The target is a phage tail protein from Halomonas.

Target sequence: MAFRIDRYESEKFTAGKWVGIEENSHLKVAYKGNHEYLDHLMAVEKKYQRKYGNVLTADQSLTLHCEAIALGLLKDWDNVGVNGETTAYTPELGTLALKQNPMLMEFVLAQANNLGRFDRDTPDSKSAAAEQE

Starting nanobody, numbered sequentially along the chain: QVQLQESGGGLVQAGGSLRLTCALSERISSSYDTGWFRQPPGKEREFVASLFARSGLQHYTDSVKGRFTISRDNAENTLYLQMNSLKTEDTAVYYCAAVRYGSGVISGDYDYWGQGTQVTVSS

All structures and outcomes here are computed predictions, with no measured affinities behind them.

## Round 1: F52H+Q58T

The predicted effect of F52H+Q58T was highly unfavorable for binding. In CDR2, F52 had rested against target E45 and L64, while Q58 had formed backbone hydrogen bonds with target N54 and L56. The variant could not be placed reliably. Histidine is more polar than phenylalanine and threonine branches near the backbone, so either edit could have been responsible.

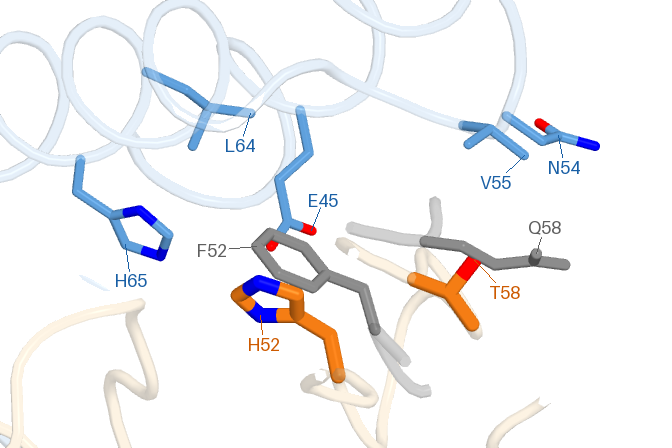
F52H and Q58T near target E45, N54, V55 and L64, with old side chains gray, new ones orange and target residues blue. In every panel, a dashed line is a polar contact in that particular model; the text goes by what most predictions agree on, which may be fewer bonds.

## Round 2: L57P+I106L

Against the target, L57P+I106L was predicted to perform far worse than the parent sequence. L57 had nestled among target E45, Q49, N54 and L56, and I106 in CDR3 had met target M105. No dependable binding mode emerged. Proline may have distorted the backbone pairing next door, though the edits were not separated.

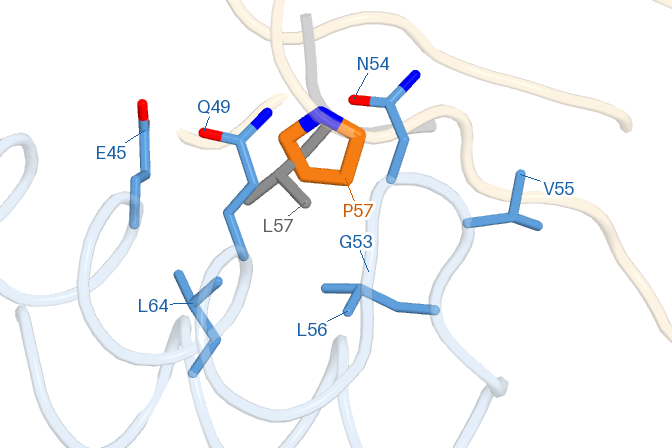
L57P laid onto the earlier pose, near target E45, Q49, N54 and L56.

## Round 3: S55D

With S55D in the binder, binding was predicted to weaken sharply. S55 had hydrogen-bonded to target E45 and, through a backbone contact, to Q49. The new arrangement was uncertain, but aspartate would put a negative charge beside E45, plausibly replacing a hydrogen bond with repulsion.

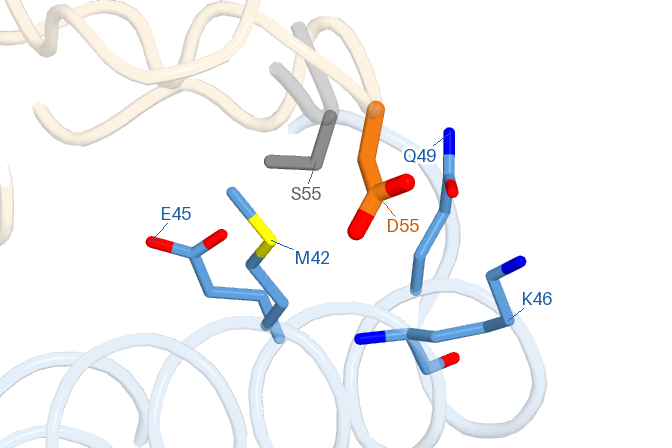
S55D beside target E45, K46 and Q49.

## Round 4: F52G+G102Q

The F52G+G102Q variant was expected to bind much less strongly. Glycine removed the ring that had covered target E45 and L64, while glutamine added bulk where CDR3 had only grazed target Y37 and L41. With no trustworthy pose, lost packing and crowding both remained possible causes.

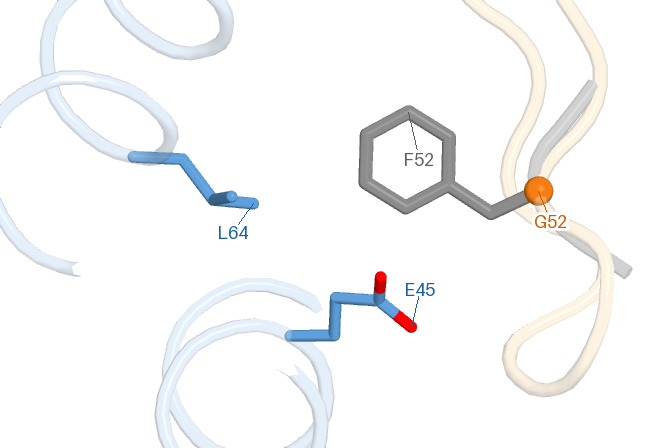
F52G laid onto the earlier pose, with target E45 and L64.

## Round 5: S55T+Y101L

S55T+Y101L was predicted to make the nanobody a better binder. T55 preserved serine's bonds to target E45 and Q49. Y101 had leaned on target L38, whereas L101 reached Y37, L38 and L41, suggesting a closer fit to this hydrophobic stretch of helix. Binder R54 also gained contact with target L41, and binder R100 a backbone hydrogen bond with K32. Both edits entered the parent sequence.

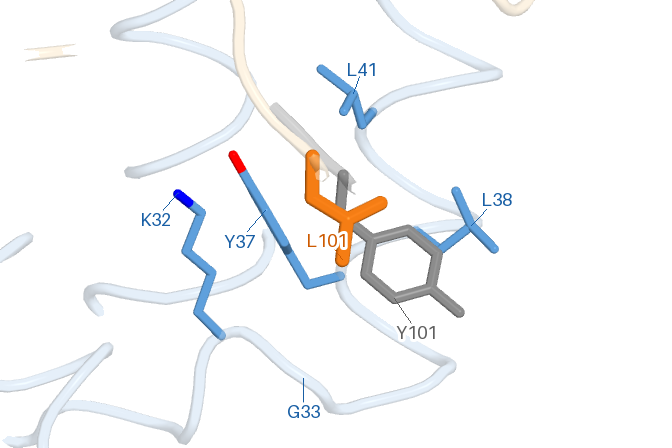
Y101L beside target Y37, L38 and L41.

## Round 6: R54W+I106Y

The computed effect of R54W+I106Y on binding was unfavorable. R54 had lain along target L41 and M42 and formed a salt bridge with E45, while I106 had only brushed target M105. The variant found no convincing placement. Either aromatic ring may have been hard to accommodate, and tryptophan also removed the positive charge.

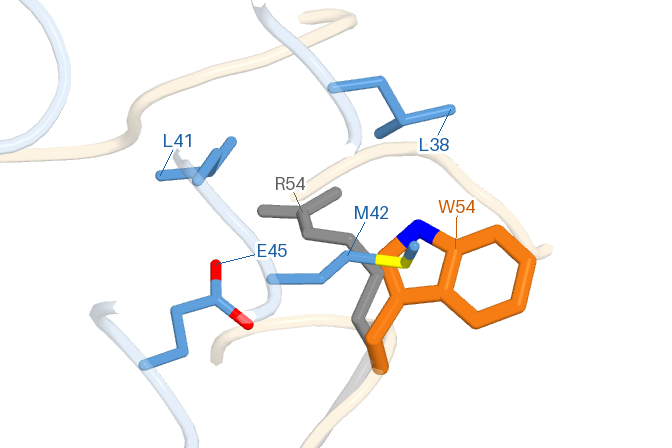
R54W near target L38, L41, M42 and E45.

## Round 7: R100P+L101D

In the prediction, R100P+L101D performed far worse than the parent sequence, and its position on the target was unresolved. Proline constrained the backbone where R100 had bonded to target K32. Aspartate brought charge to where L101 had met target Y37, L38 and L41, probably a costly place to shed water.

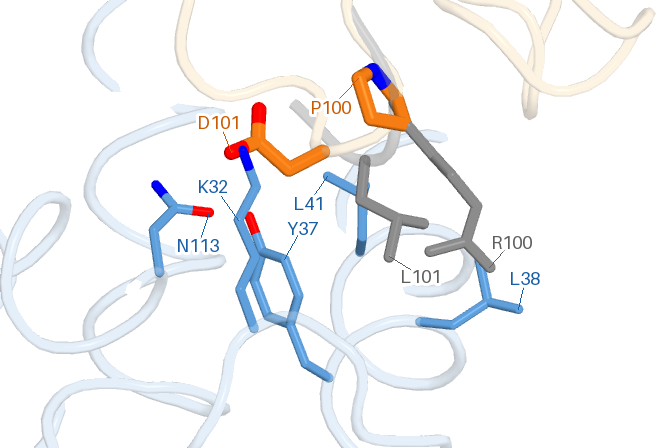
R100P and L101D laid onto the earlier pose, near target K32, Y37, L38 and L41.

## Round 8: R54S+L101M

Introducing R54S+L101M was expected to weaken binding greatly. Serine lacked arginine's reach toward target L41, M42 and E45. Methionine kept position 101 hydrophobic but offered target Y37, L38 and L41 a more flexible, unbranched chain. No reliable complex emerged to show which mattered more.

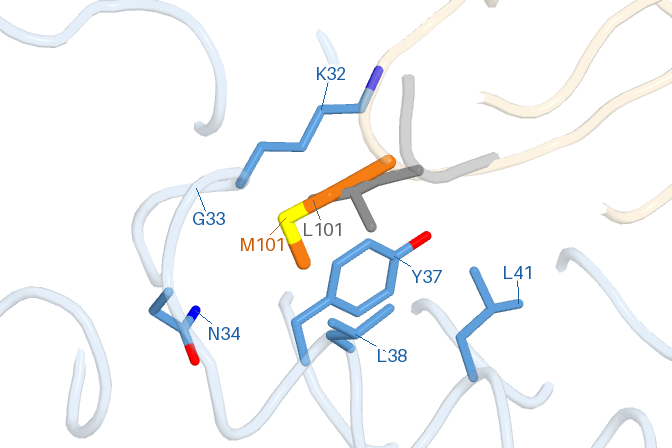
L101M beside target Y37, L38 and L41.

## Round 9: R54E+L101Y

The R54E+L101Y variant probably bound less strongly, according to the prediction, and its pose was uncertain. Glutamate placed a like charge near target E45, and tyrosine undid the leucine that had spanned target Y37, L38 and L41. The loss was smaller than with R54S+L101M, so charge alone could not account for both results.

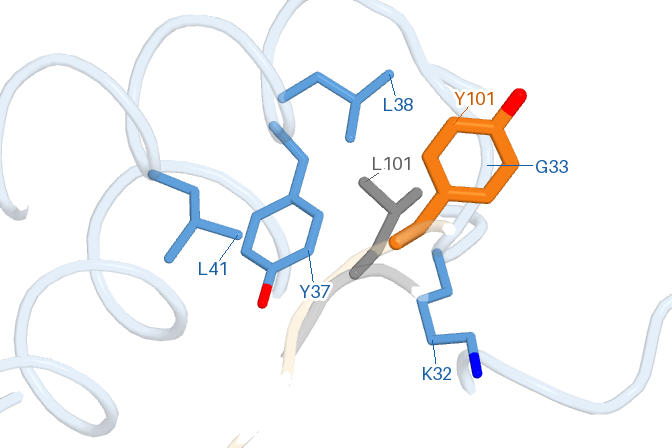
L101Y near target K32, Y37, L38 and L41.

## Round 10: H59Y

H59Y was predicted to leave binding essentially unchanged. Both rings sat against target L56 and S61. Tyrosine lost histidine's hydrogen bond to S61, while binder L101 gained a backbone bond with target Y37, so the changes may have offset each other. The parent sequence kept H59.

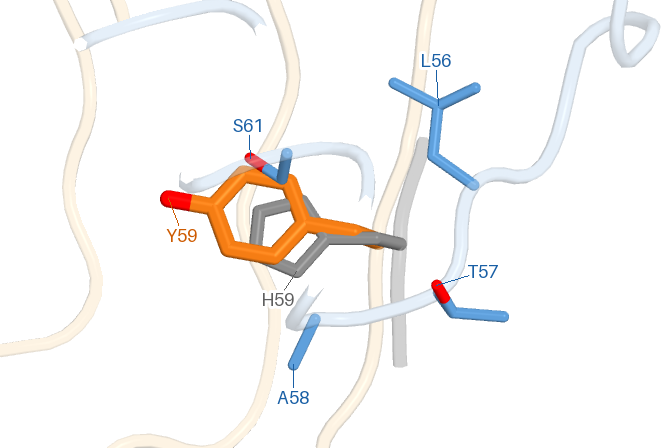
H59Y beside target L56, A58 and S61.

## Round 11: G104F

The modelled effect of G104F was favorable for binding. Glycine had scarcely reached target H65, whereas phenylalanine settled against L62 and H65, apparently covering unused helical surface. Binder G102 gained a backbone hydrogen bond with target Y37.

Binder R54 traded its contact with target L41 and its salt bridge with E45 for a hydrogen bond to the L38 backbone, so that bridge seemed dispensable. An unfavorable approach of binder D33 to target E45 also disappeared. G104F joined the parent sequence.

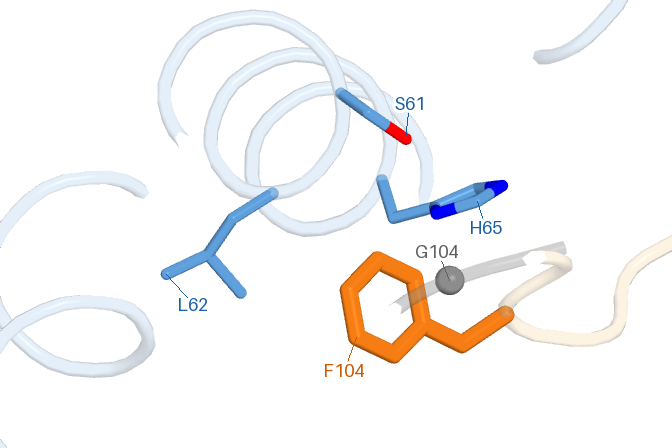
G104F beside target S61, L62 and H65.

## Round 12: I106L+D109N

Against the target, I106L+D109N was predicted to outperform the parent sequence. I106 had only skimmed target A58 and S61, while L106 made firmer contact with S61. Position 109 lost a negative charge but had no lasting target contact before or after. Neither edit could be credited alone, and both were carried forward. Leucine's success here made proline the likelier problem in round 2.

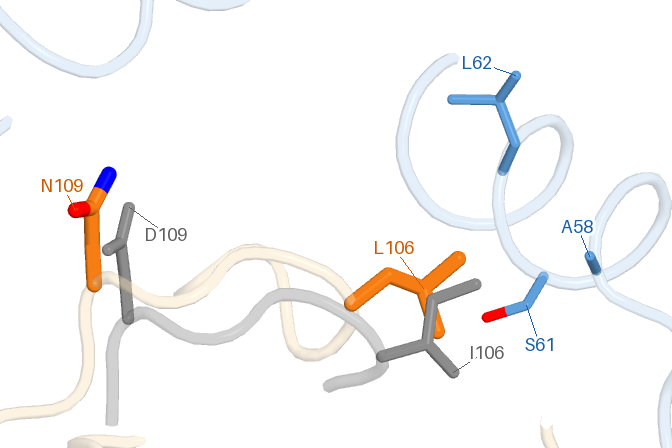
I106L and D109N, with target A58, S61 and L62.

## Round 13: L57I

With L57I, binding was predicted to weaken. Isoleucine still met target E45, Q49 and L56 but lost N54. In CDR3, G102 gained a backbone bond with target H65 and L106 reached A58, but F104 lost contact with target M105. Moving the branch toward the backbone probably spoiled a close fit, and L57 stayed.

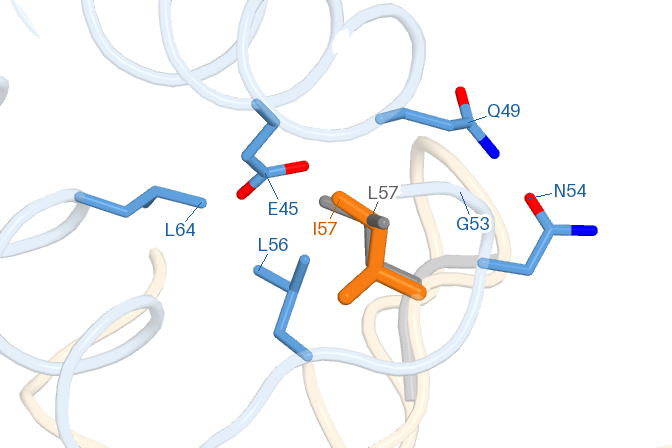
L57I among target E45, Q49, N54 and L56.

## Round 14: G102D+F104M

The G102D+F104M variant was expected to bind far less strongly and could not be positioned with confidence. G102 had made a backbone bond with target Y37, and F104 had covered target L62, H65 and M105. Aspartate may have crowded the loop, and methionine lacked the ring's broad face.

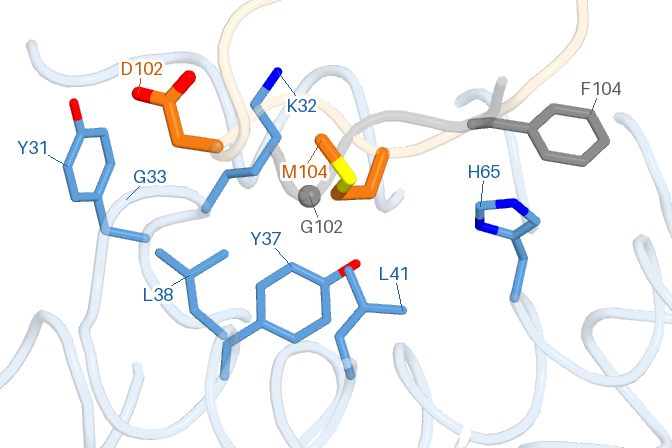
G102D and F104M laid onto the earlier pose, near target Y37, L41 and H65.

## Round 15: T55S

T55S was predicted to leave the nanobody about as good a binder as the parent sequence. Serine made the same bonds to target E45 and Q49, suggesting that threonine's methyl group added little. This pointed to Y101L as the likelier source of the gain in round 5, although the background had since changed. T55 was retained.

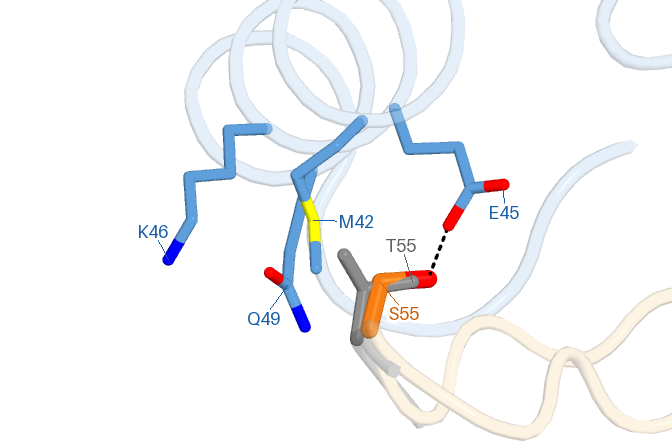
T55S beside target E45, K46 and Q49.

## What the target favors

The best design carried S55T+Y101L+G104F+I106L+D109N. It was predicted to bind far better than the start, with moderate confidence in its interface.

Final sequence: QVQLQESGGGLVQAGGSLRLTCALSERISSSYDTGWFRQPPGKEREFVASLFARTGLQHYTDSVKGRFTISRDNAENTLYLQMNSLKTEDTAVYYCAAVRLGSFVLSGNYDYWGQGTQVTVSS

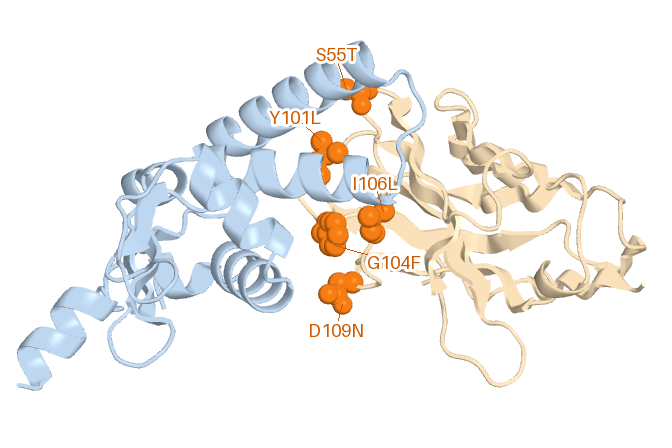
The final complex, with the target pale blue, the binder pale orange and changed side chains as orange spheres.

In CDR2, the predictions favored a small hydroxyl side chain at 55 for target E45, leucine at 57, and intact backbone pairing between Q58 and target N54 and L56. Position 59 accepted histidine or tyrosine. F52, against target E45, L64 and H65, and R54, against L38 and M42, seemed worth keeping, though neither was edited alone.

In CDR3, they favored phenylalanine at 104 over target L62, H65 and M105, with glycine at 102 beside target Y37. Leucines at 101 and 106 and asparagine at 109 had support only from paired edits, and L101 was no longer among the final design's main contacts.

The clearest things to avoid were aspartate at 55, next to target E45, and isoleucine at 57. Variants with proline at 57 or 100, or aspartate at 101 or 102, also fared badly in the predictions, though always alongside another edit.